# A minibinder for an SRPBCC family protein from Georgenia

The target is an SRPBCC family protein from Georgenia, or possibly one domain of it.

Target sequence: MTGEVDVRRPVEVVFAYVADQRNEPRYNPQMLWAEKVTPGPIGVGTRFHQQMRMPGRGGRMGSQLIGFDPPASLALRSHLTWMDTVGTLTFAAAGDGTRLSWDWQVRFRGPARLLTPLLLAVGRRQERTTWEGLRRHLEEPGT

Starting binder: SDLTEEEKEELRNALKYHWEQFKGSEEGREEAKRILEKMLEGLPPELAEFLRRAQEEFVREDQ

Structure prediction before any mutation:
Amino acid sequence: MTGEVDVRRPVEVVFAYVADQRNEPRYNPQMLWAEKVTPGPIGVGTRFHQQMRMPGRGGRMGSQLIGFDPPASLALRSHLTWMDTVGTLTFAAAGDGTRLSWDWQVRFRGPARLLTPLLLAVGRRQERTTWEGLRRHLEEPGT
Amino acid sequence: SDLTEEEKEELRNALKYHWEQFKGSEEGREEAKRILEKMLEGLPPELAEFLRRAQEEFVREDQ
Repeated sequence: MTGEVDVRRPVEVVFAYVADQRNEPRYNPQMLWAEKVTPGPIGVGTRFHQQMRMPGRGGRMGSQLIGFDPPASLALRSHLTWMDTVGTLTFAAAGDGTRLSWDWQVRFRGPARLLTPLLLAVGRRQERTTWEGLRRHLEEPGT
Repeated sequence: SDLTEEEKEELRNALKYHWEQFKGSEEGREEAKRILEKMLEGLPPELAEFLRRAQEEFVREDQ
């Protein structure tokens, strides 16, 4: 699952904002809250806990940075009750702005695997919505 | 299908999650229904009926 978006902000700004996943609720309406659960600066091994907007009792998520190469790339994995995700975000200078690209591998667990085509469609839409939301958020005056 | 009641509820919740992502526009609602109908063709009839009823409930709740 791949895609890209251009953000009219410097690469170091976009990288730092995205690397701190506590910022994600500000631009992803499907994430209700996020917290950093490891001490120290953000880097490889940093973990976050999140609550996604989901029906039923699902939606508690955990994530961990498994690669950290500022300002160029992040690698992370995340775990939800019926879904695991692993992959990379890359940040390239594009004029005075940034091209953010994502490359995710998604694996479903349990009975949700029966709905794989439908849930992949959700994933593709969700990623586009999230990163277009980031673009709008960071391009707003005063951010 | 030999799914437990808990597993059926997990499927219902995953289907609701899908609906919630697509329901915000007419195009999205039509796409969600098309994808579900295509997927149901590959499932056991009892499970397909369960999921179809769940989708109809989600649609009705949003009217």

Every structure and binding outcome here came from computation rather than experiment.

## Helix 1 and the N-terminal loop

We began with L15N, in the binder's first helix. Predicted affinity stood about level with that of the parent, meaning the best design so far, which stayed in place. Leucine had only grazed the target's L115 and L118, and asparagine did the same, so there was probably little to lose.

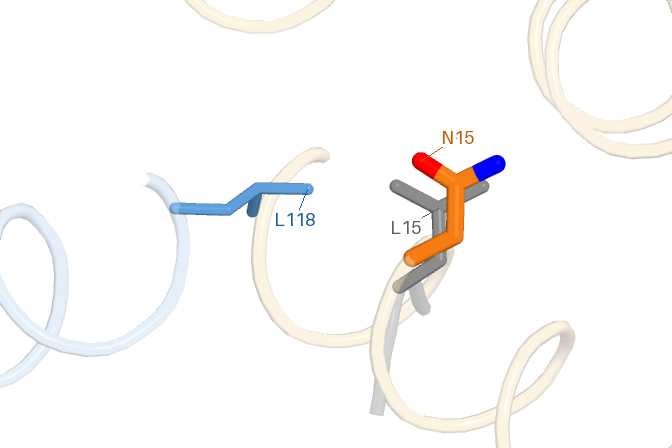
L15N beside the target's L118, with the old side chain gray, the new one orange and the target blue. Here and below, any dashes link polar atoms that lie close in one sampled model; the text goes by what most predictions agree on, which may be fewer bonds.

Next came L3I with E7R. What the pair did to predicted binding was weaken it drastically. In the parent, L3 had brushed the target's L114 from a loop, and E7 had rested on its P111. The variant had no reliable pose, so we could blame neither edit in particular.

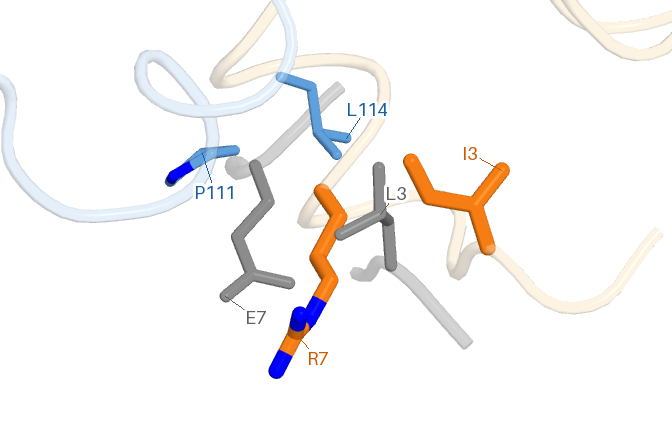
L3I and E7R, with the target's P111 and L114.

Then we looked at L3Q alone, and the prediction was sharply reduced binding. Again, no trustworthy pose emerged. Leucine's faint contact with the target's L114 hardly explained so large a loss.

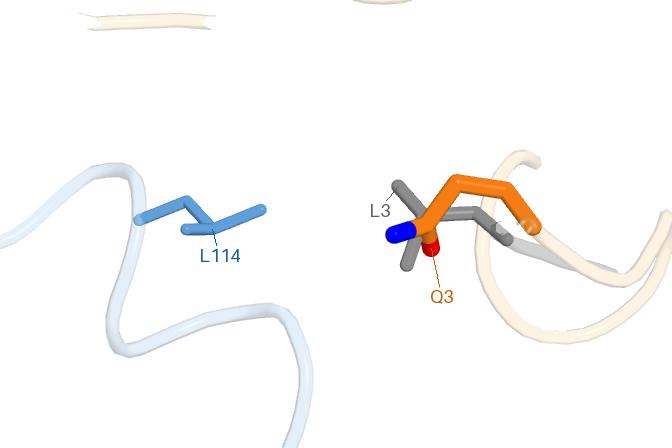
L3Q near the target's L114.

Together, E7L and F22M hurt predicted binding badly. They replaced the glutamate on the target's P111 and an aromatic ring lying across its A121, V122 and R125. With no dependable model of the complex, either loss could have mattered.

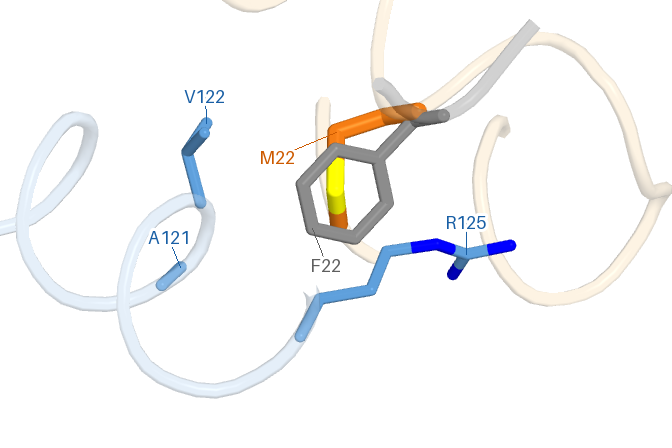
F22M, with the target's A121, V122 and R125.

Judged against the parent, the E10D variant's modelled hold was neither firmer nor looser. The shorter acid left the target's P111 and formed a salt bridge with its R57, which the binder's E6 now touched too. Exposed salt bridges often earn little, because water competes for both charges. We still had the starting design as parent.

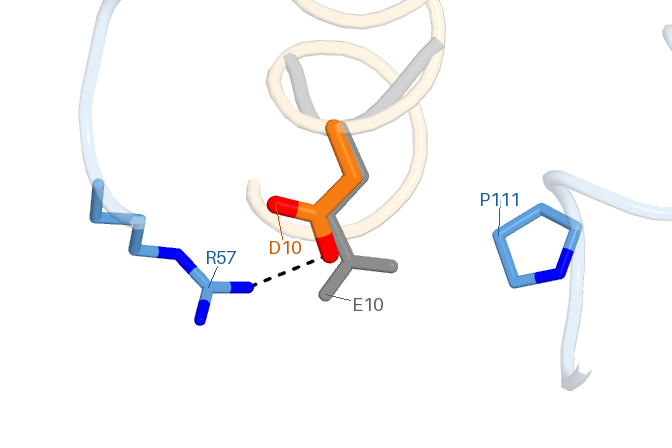
E10D, with the target's R57 and P111.

## Along the target's helix, from P111 to Q126

After H18F, the binder was predicted to hold on far more tightly than the parent. Both rings sat against the target's L118 and V122, so the partners were unchanged. The likely difference was chemistry: histidine brings polar nitrogens to that greasy surface, while phenylalanine offers only hydrocarbon. H18F was carried forward.

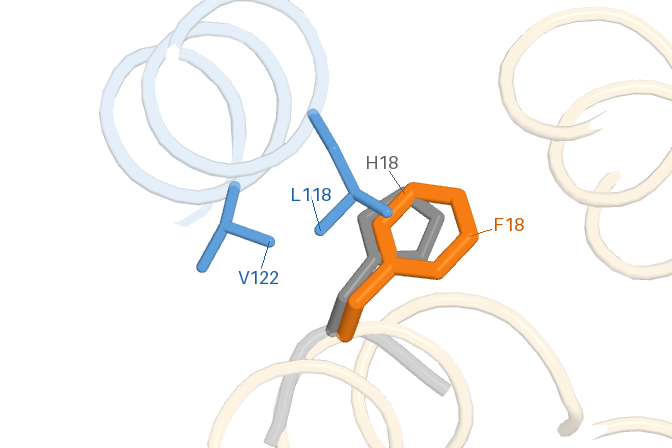
H18F against the target's L118 and V122.

With F18S, computed affinity stood below that of the new parent. Serine touched the target's L118 but no longer reached V122, and the binder's Q21 lost its backbone hydrogen bond with the target's R125. New contacts elsewhere, including a salt bridge from the binder's E31 to R125, apparently could not replace the ring.

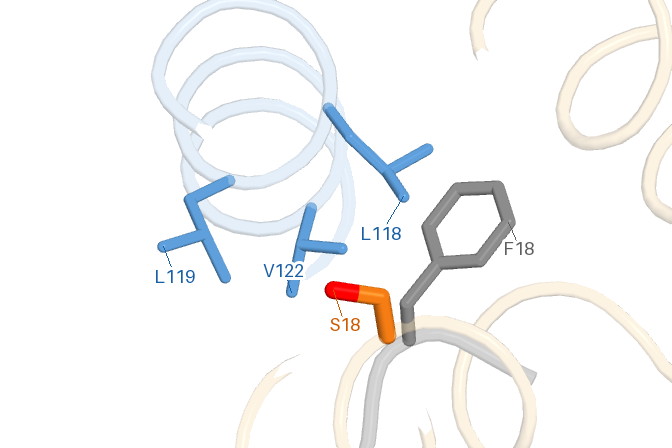
F18S, with the target's L118, L119 and V122.

What M39I, in the binder's second helix, did to expected binding was weaken it greatly. Yet isoleucine met the same target residues as methionine, L115, P117 and L118, and the binder's L43 even gained L114. The contacts did not explain the drop. Perhaps branching right beside the backbone, at the beta carbon, fitted poorly here.

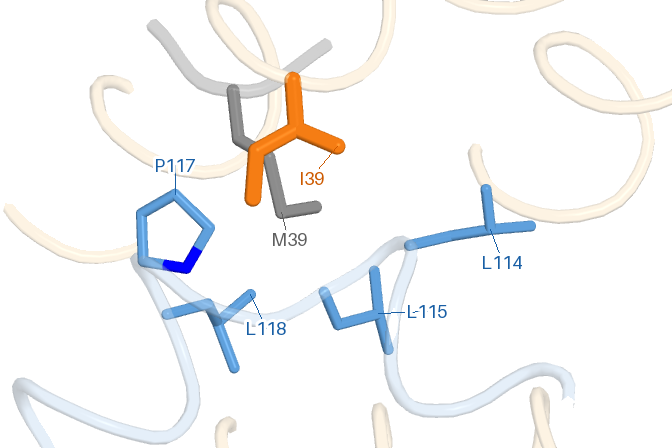
M39I facing the target's L114, L115, P117 and L118.

For L11Q, the predicted call was reduced binding. Leucine had nestled among the target's P111, L114 and L115. Glutamine made a hydrogen bond to the P111 backbone but gave up L114, and the binder's Y17 lost the target's W82. One hydrogen bond seemed poor payment for putting an amide into a hydrophobic patch.

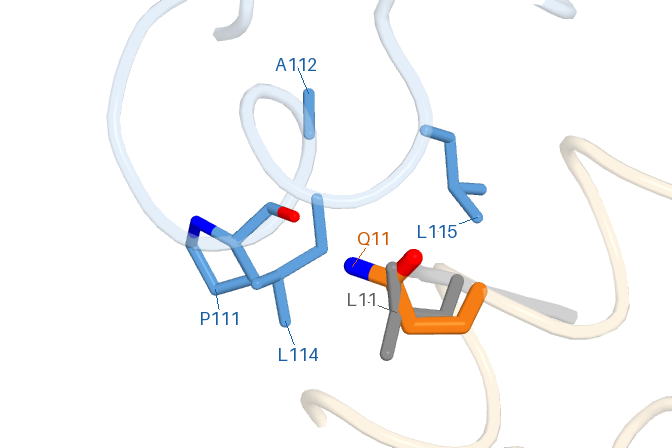
L11Q, with the target's P111, A112, L114 and L115.

The Q21N edit helped predicted binding. Asparagine kept glutamine's contacts with the target's V122 and Q126, its hydrogen bond to Q126 and the backbone hydrogen bond with R125, while dropping a hydrogen bond to Q30. The gain therefore had no obvious source, although a shorter side chain gives up less freedom on binding. This variant became the parent.

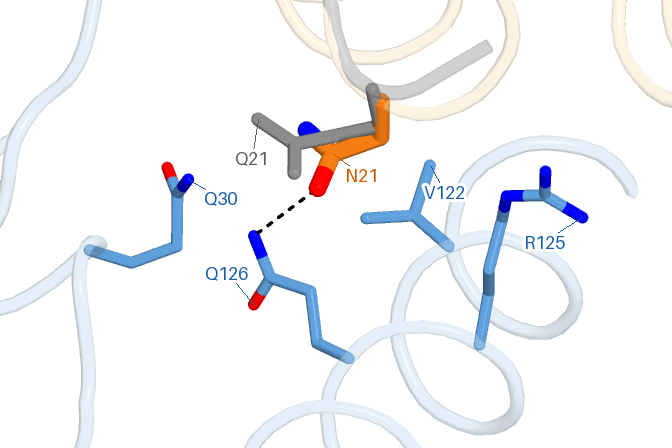
Q21N, with the target's Q30, V122, R125 and Q126.

## Both binder helices at the target's L115 and L118

Compared with that parent, a variant combining E7L and L15W had a far looser predicted hold, and no credible pose. Tryptophan may have been too bulky where leucine had skimmed the target's L115 and L118. But all three variants replacing the binder's E7 had now fared very badly, each with a second edit, so the cause remained open.

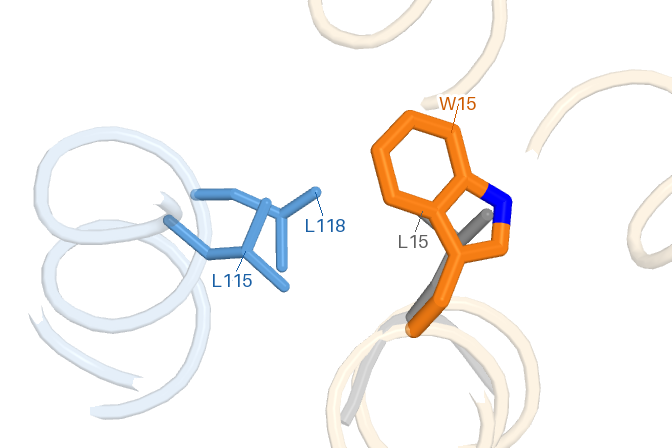
L15W beside the target's L115 and L118.

After L15M alone, the binder was expected to hold on more loosely than the parent. Methionine made fuller contact with the target's L115 and L118 than leucine had, so the contacts gave no reason for the loss. Touching more of the target did not guarantee a better design.

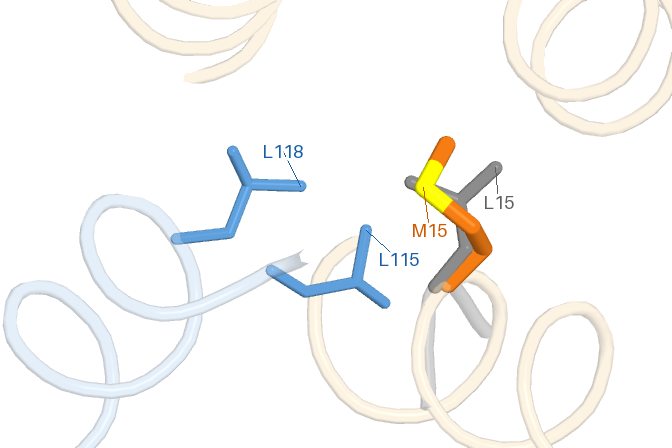
L15M against the target's L115 and L118.

We met M39I again, now on the parent carrying N21, and predicted affinity stood far below that parent's. This time isoleucine kept the target's P117 and L118 but lost L115, as did the binder's L51. The repeat supported the idea that isoleucine's shape was a poor match here.

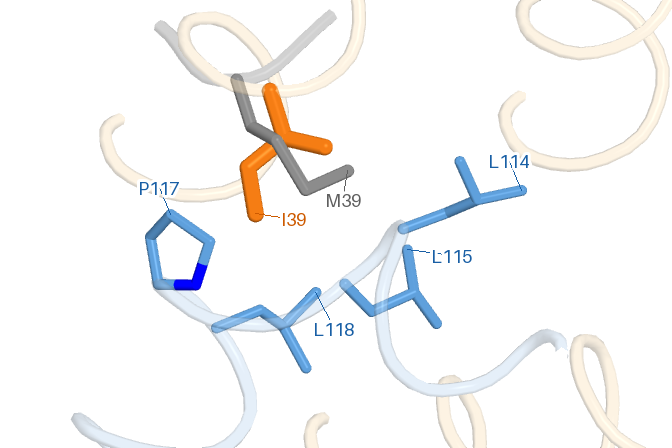
M39I, with the target's L114, L115, P117 and L118.

What K16L and M39L together did to modelled binding was strengthen it. At position 16, leucine took over lysine's contact with the target's P55, a loop residue with a nonpolar ring. At 39, leucine kept methionine's contacts with L115, P117 and L118. Leucine branches farther from the backbone than isoleucine, which may have suited that site, but we could not divide the credit. Both edits were carried forward.

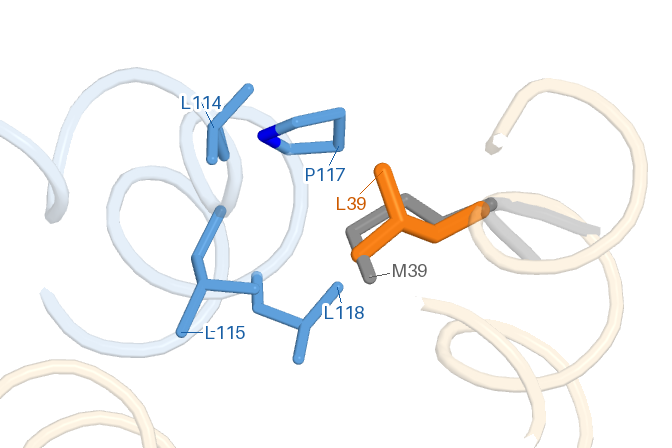
M39L facing the target's L114, L115, P117 and L118.

Then we looked at I35M, also in helix 2, and the prediction was enhanced binding. Isoleucine had leaned on the target's L118, whereas methionine reached A121, and the binder's L15 picked up L115. The longer, more flexible chain plausibly let the two proteins settle together better. We kept it.

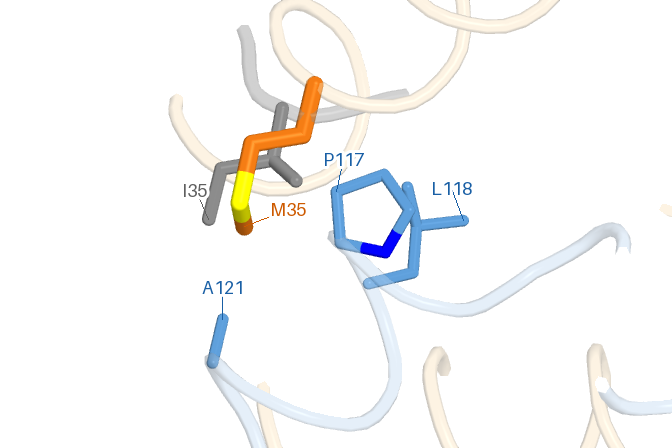
I35M, with the target's P117, L118 and A121.

F18W was roughly neutral for predicted binding. Tryptophan covered the target's L118 and V122, just as phenylalanine had. A large, mostly nonpolar ring seemed to be what counted, and extra size added nothing evident. The parent kept F18.

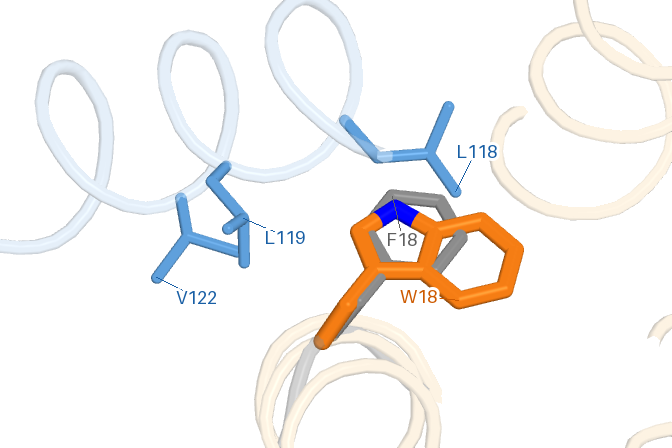
F18W, with the target's L118, L119 and V122.

## Helix 1 near the target's W82 and P111

Set against the parent, the A14L variant's computed hold was firmer. Alanine had scarcely reached the target's A112, L115 and L119. Leucine packed against A112 and the loop residue W82, probably filling space that a methyl group had left empty. Although the binder's L15 and L51 both lost the target's L115, this variant became the parent.

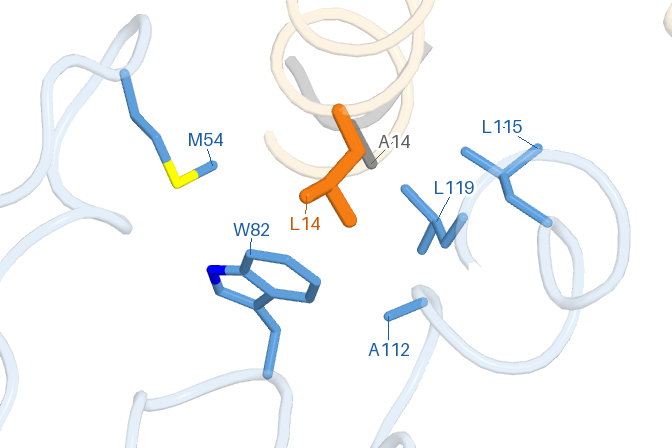
A14L, with the target's M54, W82, A112, L115 and L119.

After E10F, the binder was predicted to hold on about as tightly as the parent. The side chain switched from the target's P111 to its W82. Meanwhile the binder's L14 gained the target's L115, and the binder's L11 lost the target's L114. These exchanges may simply have cancelled, and E10 stayed.

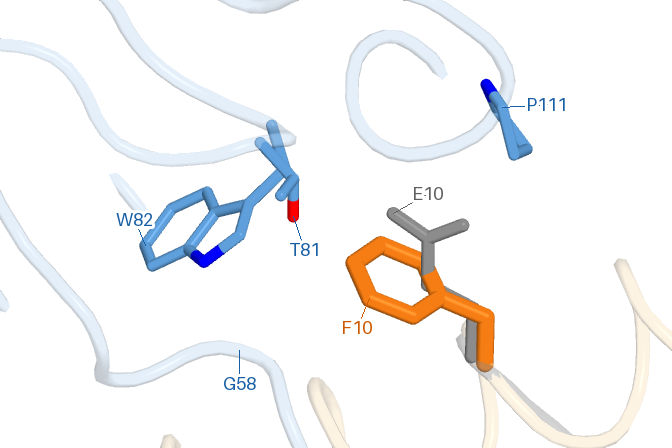
E10F, with the target's G58, T81, W82 and P111.

## The whole interface

The best design overall carried A14L, K16L, H18F, Q21N, I35M and M39L. It had a confidently modelled interface and was predicted to bind far better than the starting binder.

Final binder: SDLTEEEKEELRNLLLYFWENFKGSEEGREEAKRMLEKLLEGLPPELAEFLRRAQEEFVREDQ

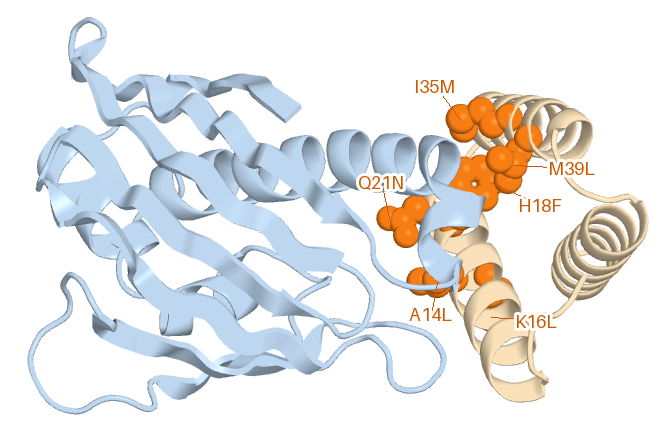
The final complex, with the target pale blue, the binder pale orange and the side chains that differ from the start as orange spheres.

So what did this target want? The predictions favored nonpolar side chains of the right shape along its helical face. On the binder, that meant phenylalanine or tryptophan at 18 over the target's L118 and V122, leucine at 11 by P111, L114 and L115, and leucine at 14 against W82 and A112. From helix 2, they favored methionine at 35 by A121, and leucine or methionine at 39 on L115, P117 and L118. At the polar edge, asparagine at 21, hydrogen-bonded to the target's Q126, did better than glutamine.

The binder's Y17 spanned the target's M54, P55, W82 and V122, but was never varied. Its F22, on A121, V122 and R125, and its L16, on P55, were never tested alone. Position 10 accepted either an acid or a phenyl ring.

The predictions argued against isoleucine at 39, histidine or serine at 18, glutamine at 11 and methionine at 15. They also favored leaving the binder's L3 alone and, less certainly, its E7. A new salt bridge or hydrogen bond was not enough to improve a design in these models, and the largest predicted gain came from putting a nonpolar ring on a nonpolar surface.